Q: The target is an acyl-CoA thioesterase from Gammaproteobacteria.

Target sequence: MNDLNARFPVVISQDLVWGDMDAFAHINNTVYFRYFEDVRIEYFKRIKVLEYMNRTQVGPILASARCDFRAPLTFPDRIQVGTIATDFEAKRFTMKYEVHSEGLGKVAAKGEGTIVYYDYANKRSCEIPAEILASIKTLQTDYA

Starting binder: GLKVKISSRPVKQFGLDFLMIMLSLVFSKGGRTQYYQFYVNEEELEEALEKIKEIIKEAEKEDQ

Here is the predicted structure of the unmutated complex.
Amino acid sequence: MNDLNARFPVVISQDLVWGDMDAFAHINNTVYFRYFEDVRIEYFKRIKVLEYMNRTQVGPILASARCDFRAPLTFPDRIQVGTIATDFEAKRFTMKYEVHSEGLGKVAAKGEGTIVYYDYANKRSCEIPAEILASIKTLQTDYA
Amino acid sequence: GLKVKISSRPVKQFGLDFLMIMLSLVFSKGGRTQYYQFYVNEEELEEALEKIKEIIKEAEKEDQ
Repeated sequence: MNDLNARFPVVISQDLVWGDMDAFAHINNTVYFRYFEDVRIEYFKRIKVLEYMNRTQVGPILASARCDFRAPLTFPDRIQVGTIATDFEAKRFTMKYEVHSEGLGKVAAKGEGTIVYYDYANKRSCEIPAEILASIKTLQTDYA
Repeated sequence: GLKVKISSRPVKQFGLDFLMIMLSLVFSKGGRTQYYQFYVNEEELEEALEKIKEIIKEAEKEDQ
């Protein structure tokens, strides 16, 4: 049985939006990156990324993303989107995503994005702050 | 067969006061579609294009 909450420390749910479908009556491929962004923002809220960024002007930027479309999504439906951080380096890490469709009963898409830590004031990449790394480790303690 | 589309457009990311280039790579194989986005400045374009070539090459290897 597929349970995103067992595999991902952060999972959100949402109903599909009819207006996001394209002429082929499927959710437009670019919309899936918004699904990834929404769960990424929730993840960042739990580890206080925005609060840290407002105080220090140090925060994440997206360097790359990809989406592997496994099954088309069609309104009406409800989805669950999960994310987890992995593959840590000094200045970057990877966020992995899965989109599960309640209507299809299966994973409809998988994705990932590379997050680079950035000093906005000095306009260059920087090391991931220890405070942020500690928060991530706490959030993901029970996850591989 | 393998259908490939590459496009580009300028984008602004939250927290940045300058534009970056978003390169998009879309391809479909066997009913599965993959979409990649790379956010680069001008100096990073050549490296990003080499990465795109590697991705296409790997996609061709997965063709049975």

A: All structures and binding effects here are computed predictions, not experimental measurements.

Q: Does D17Y+R32L+Y39M in the binder improve or worsen binding?

A: It worsens predicted binding. In the starting binder, D17 and R32 form salt bridges with target K123 and D68, respectively, while Y39 rests against target L62 and A63. The candidate gives up both charges and that ring, and cannot be placed confidently on the target. Any of these losses could matter.

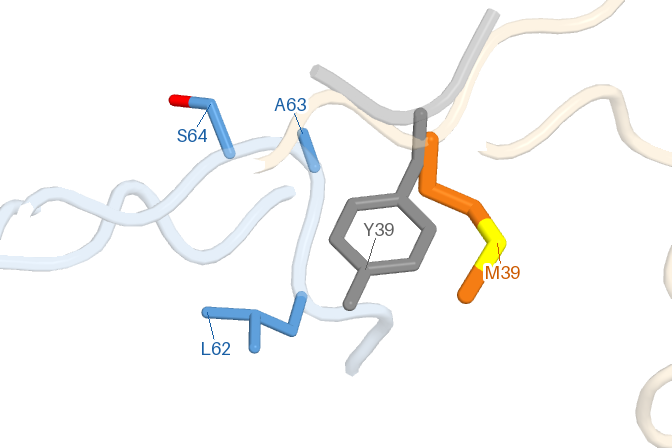
Y39M is shown beside target L62, A63 and S64, with the old side chain gray, the new one orange and target residues blue. These views use one predicted model apiece and draw its polar contacts as dashes; the text goes by what most predictions agree on, which may be fewer bonds.

Q: Does G15E+Q34L+Y36E improve affinity?

A: No, predicted affinity drops sharply. Binder G15, in a loop, only grazes target Y120, while Q34 and Y36, on the third strand, lie against target D68 and R66. Glutamate might seem a good partner for that arginine, but no reliable arrangement emerges to show such a pairing.

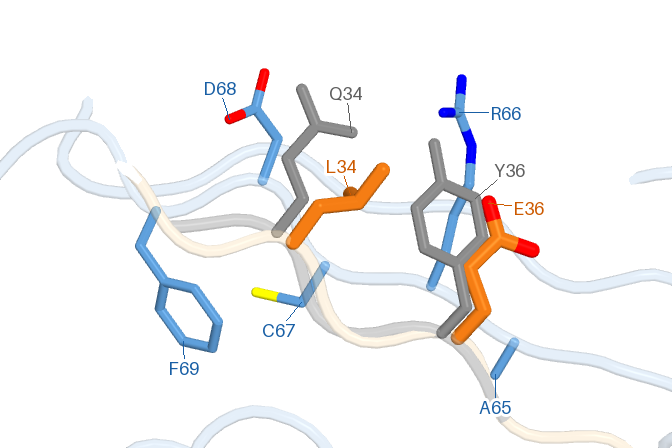
Q34L and Y36E are shown along target residues A65 to F69.

Q: What does V40M do to the interaction?

A: It is predicted to loosen it greatly. Binder V40, on the third strand, has no stable contact with the target, and the candidate's placement is uncertain, so contacts don't explain this. Perhaps the branched valine supports the binder's own sheet.

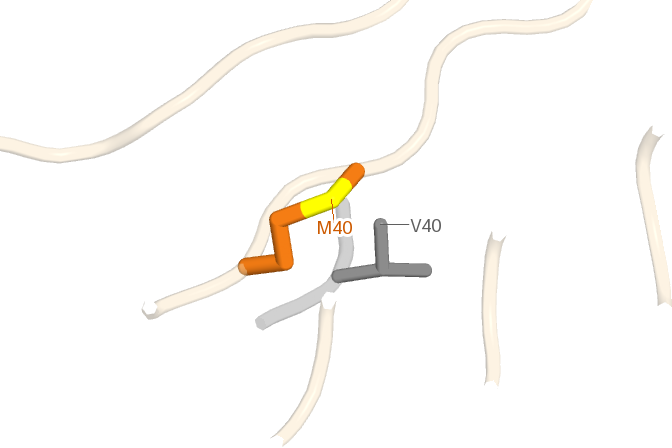
V40M is shown with no target residue near enough to draw.

Q: Is binding stronger or weaker with Q13R+L16F+Y39V?

A: Weaker, by prediction. Binder Q13, on the first strand, hydrogen-bonds to the backbone of target L62. Binder L16, on the second, nestles against target I61, Y118 and Y120. Larger residues may fit poorly there, and valine offers less surface than binder Y39, but the new contacts are unresolved.

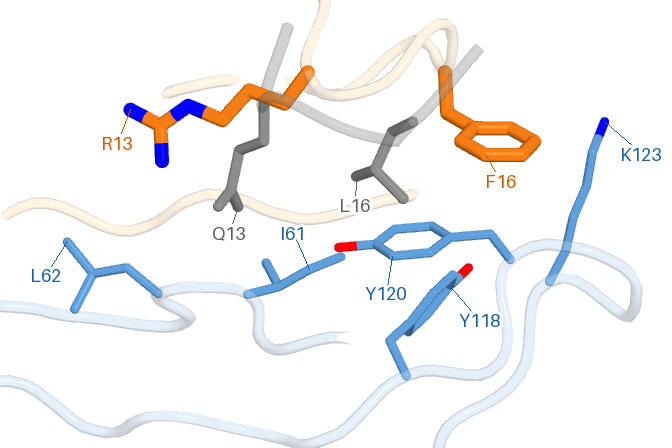
L16F and Q13R are shown with target I61, L62, Y118, Y120 and K123.

Q: Does R32K improve or worsen binding?

A: It worsens modelled binding. Binder R32 pairs with target D68, although it also lies near the positive target R70. Lysine keeps the charge, yet the candidate finds no dependable pose, which suggests that arginine's reach or its broad hydrogen-bonding tip matters.

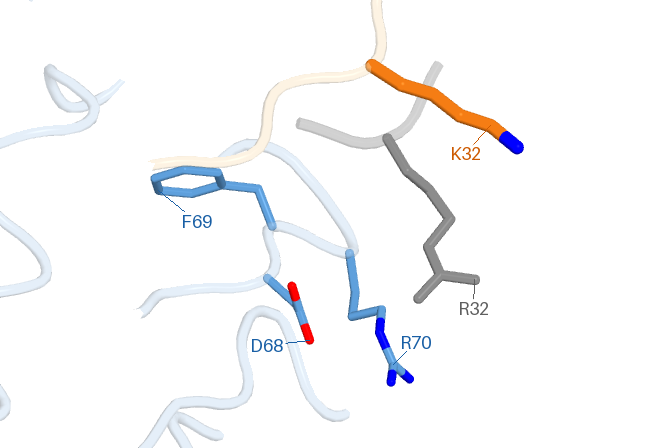
R32K is shown with target D68, F69 and R70.

Q: Does F14N+Y36E+Y39T raise affinity?

A: No, computed affinity falls steeply. The binder loses the rings that meet target M53 (from loop residue F14), R66 (from Y36), and L62 and A63 (from Y39). Smaller polar residues may cover these surfaces poorly, but the pose is uncertain and no single replacement can be blamed.

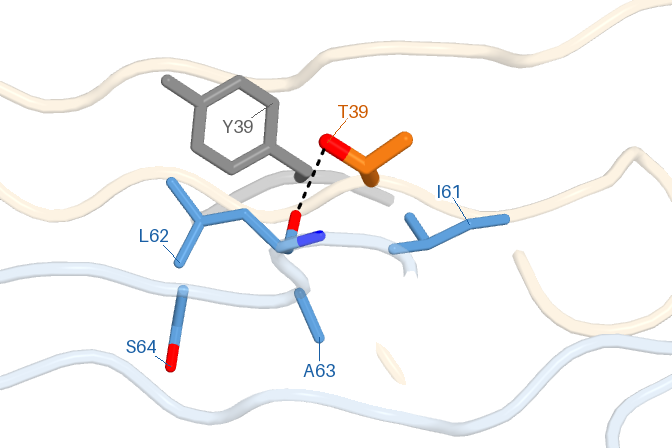
Y39T is shown with target I61, L62, A63 and S64.

Q: Say what F14N+Q34I+Q37F does to the interaction.

A: It tightens the predicted interaction greatly, and this candidate replaces the starting design as the current lead. Binder N14 trades the contact with target M53 for a hydrogen bond and packing with target Y120. Binder I34 touches target R66 as well as D68. Binder F37 keeps glutamine's backbone hydrogen bond to target A65 and its contact with target F33.

Isoleucine favors strands, and a nonpolar side chain plausibly suits target F33, though the credit can't be divided. Elsewhere, binder F18 gains contact with target I61, binder D17 loses its salt bridge, and binder Y35 no longer touches target T30.

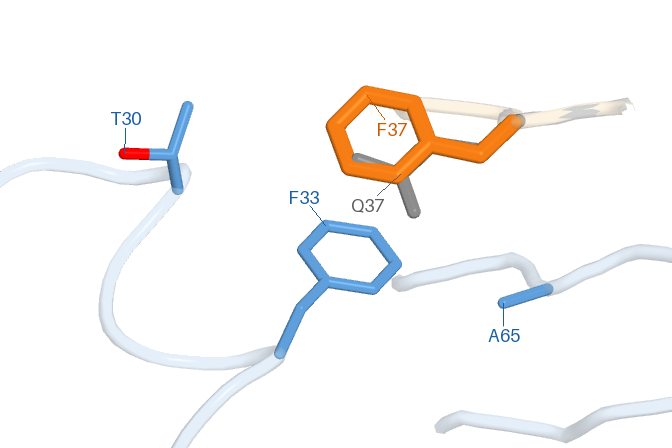
Q37F is shown with target T30, F33 and A65.

Q: On that lead, does N14P+I34E+Y36F improve or worsen binding?

A: It worsens predicted binding severely, leaving no trustworthy pose. Proline lacks the amide of binder N14, which bonds to target Y120. Glutamate at binder position 34 could repel target D68, and phenylalanine removes a hydroxyl from the ring lying on target R66. Each is a possible cause.

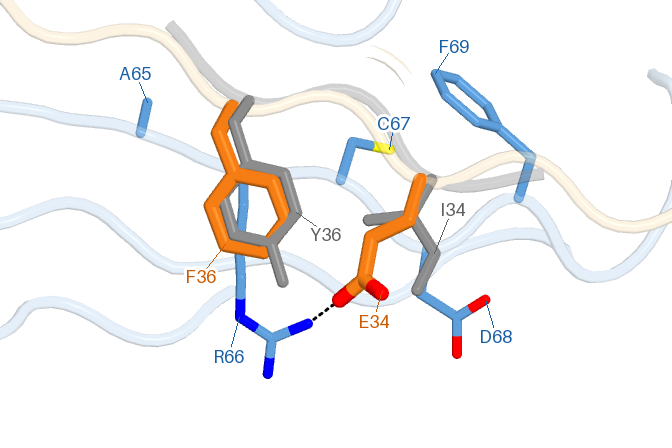
I34E and Y36F are shown along target residues A65 to F69.

Q: Does affinity improve with R32K+T33L+Y39S?

A: No, it is expected to drop a long way. Binder T33 leans on target F69 and pairs with its backbone, and leucine may suit that strand position less well. Serine removes the ring beside target L62, and R32K is already unfavorable alone in the starting design. The new contacts can't be assigned with confidence.

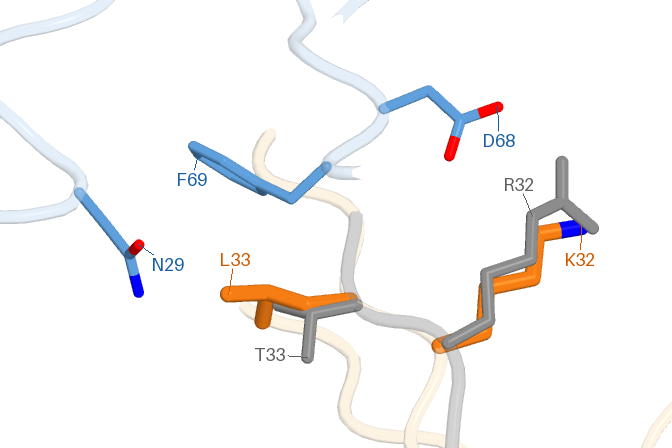
T33L and R32K are shown with target N29, D68 and F69.

Q: What does G31H do to the interaction?

A: Nothing notable; the predicted interaction holds. Neither glycine nor histidine at this third-strand position keeps a lasting contact with the target. The replacement is not carried forward.

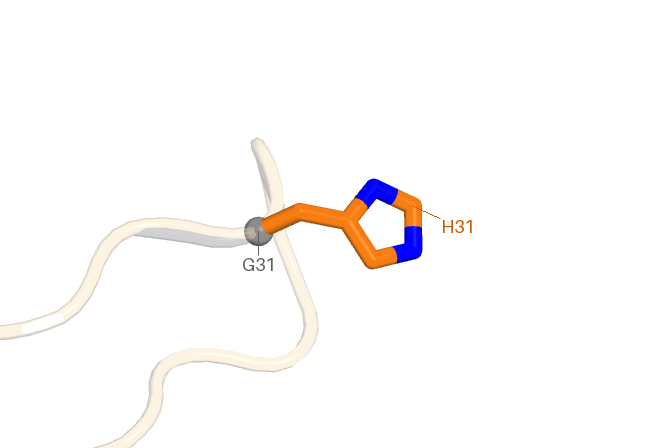
G31H is shown with no target residue in drawing range.

Q: Pick the word for binding with Y36L: stronger or weaker?

A: Weaker, in the model. Both side chains lie against target R66, so the contacts alone don't explain the difference. A flat aromatic ring may complement arginine's charged group better than leucine does.

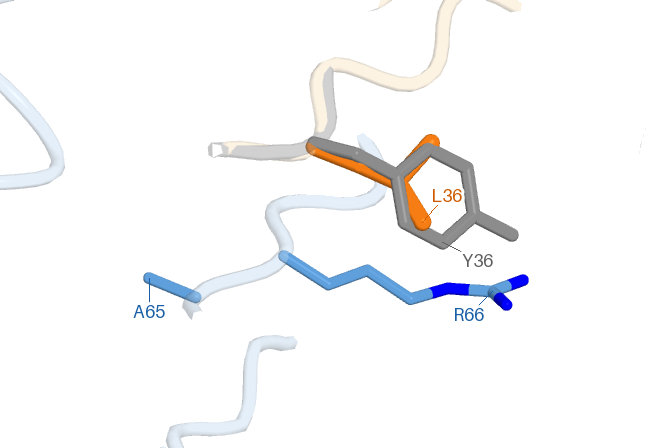
Y36L is shown with target A65 and R66.

Q: Does R9K improve or worsen binding?

A: Neither; the prediction looks neutral. This first-strand position keeps its positive charge and makes no persistent target contact with either residue. The current lead keeps R9.

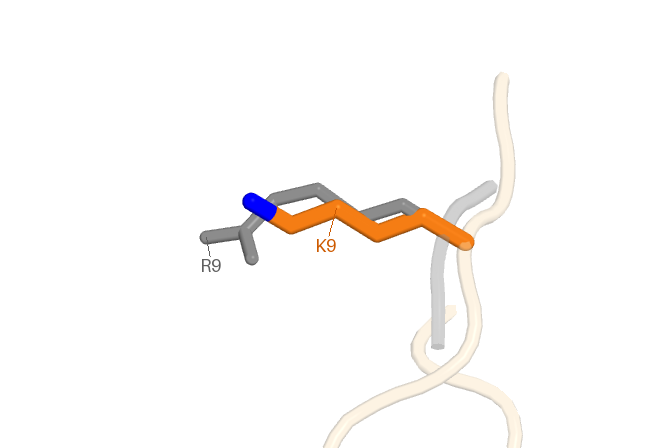
R9K is shown with no target residue close enough to include.

Q: Does L16W improve affinity?

A: No, predicted affinity drops heavily. In the current lead, L16 sits against target Y118 and Y120. Tryptophan still touches target Y120 but exchanges Y118 for K123, which suggests it is too bulky for leucine's place beside the tyrosines.

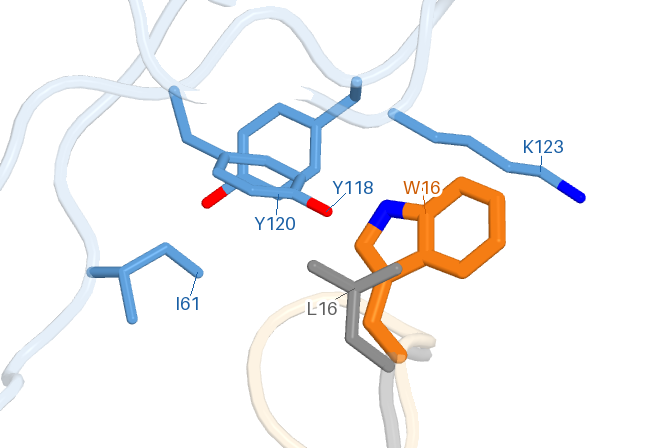
L16W is shown with target I61, Y118, Y120 and K123.

Q: Say what Q13D+Y35W+Y39L does to the interaction.

A: It loosens the computed interaction greatly. The shorter binder D13 loses the hydrogen bond and packing with target L62, and only brushes target I61 and Y120. Binder W35 gains contact with target T30 but loses tyrosine's hydrogen bond to target N29. It retains the packing with target N29, F33 and F69 and the backbone bond to C67.

Binder L39 holds on to target A63 but lets go of L62. Elsewhere, binder N14 loses its hydrogen bond to target Y120, and binder L16 picks up target K123. The lost hydrogen bonds and reduced cover of L62 probably outweigh the gains.

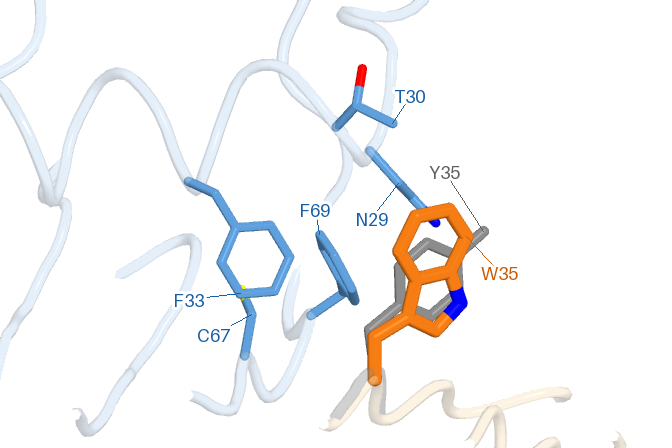
Y35W is shown with target N29, T30, F33, C67 and F69.

Q: Is binding stronger or weaker with R32I?

A: Weaker, as modelled. Isoleucine loses the salt bridge to target D68 and finds no consistent contact of its own. A new hydrogen bond from binder Y36 to target R66 apparently fails to compensate.

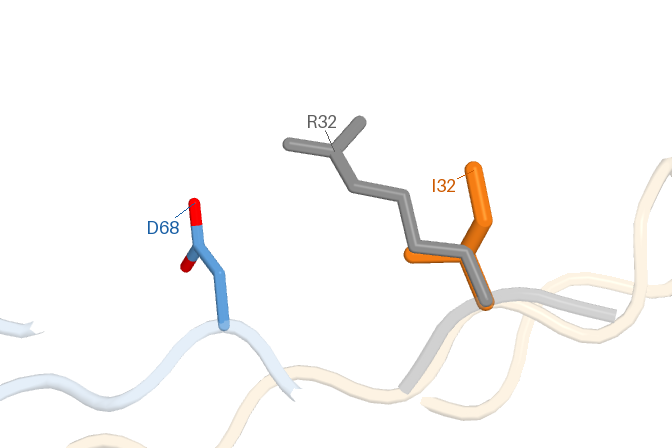
R32I is shown with target D68.

Q: Does F37L improve or worsen binding?

A: It improves predicted binding, and this candidate becomes the current lead. Binder L37 keeps the contact with target F33 and the backbone bond to target A65, and now also fits snugly against A65. Binder M22 gains contact with target T30, and binder R32 is no longer close to the like-charged target R70. Leucine seems to fit this nonpolar patch better than the larger ring.

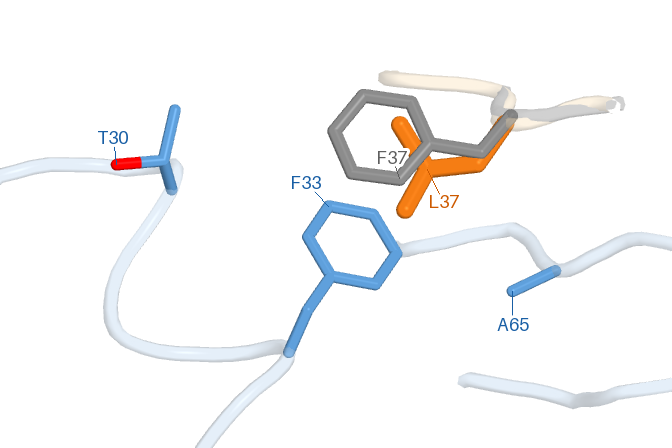
F37L is shown with target T30, F33 and A65.

Q: Which design is best overall?

A: The one carrying F14N+Q34I+Q37L, which is predicted to bind far better than the start, with a confidently modelled interface.

Final binder: GLKVKISSRPVKQNGLDFLMIMLSLVFSKGGRTIYYLFYVNEEELEEALEKIKEIIKEAEKEDQ

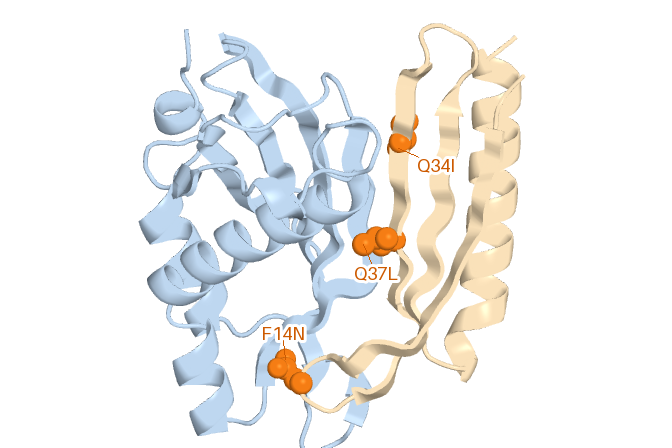
The whole final complex is shown with the target pale blue, the binder pale orange and side chains that differ from the start as orange spheres.

Q: What does this target want from a binder?

A: The predictions favor a strand that pairs with the target's, with binder positions 33, 35, 37 and 39 bonding to the backbone of target F69, C67, A65 and A63. Single replacements favor arginine over lysine or isoleucine at binder position 32, facing target D68, and tyrosine over leucine at 36, against target R66. They also favor leucine over phenylalanine at 37, beside target F33, and over tryptophan at 16, beside target Y118 and Y120.

Grouped replacements give less certain support for binder Q13 and Y39 at target L62, binder N14 at target Y120, binder I34 across target R66 and D68, and binder Y35 at target N29. The predictions discourage methionine at binder position 40, and every combination that removes Y39 or puts an acidic residue at 13, 15, 34 or 36.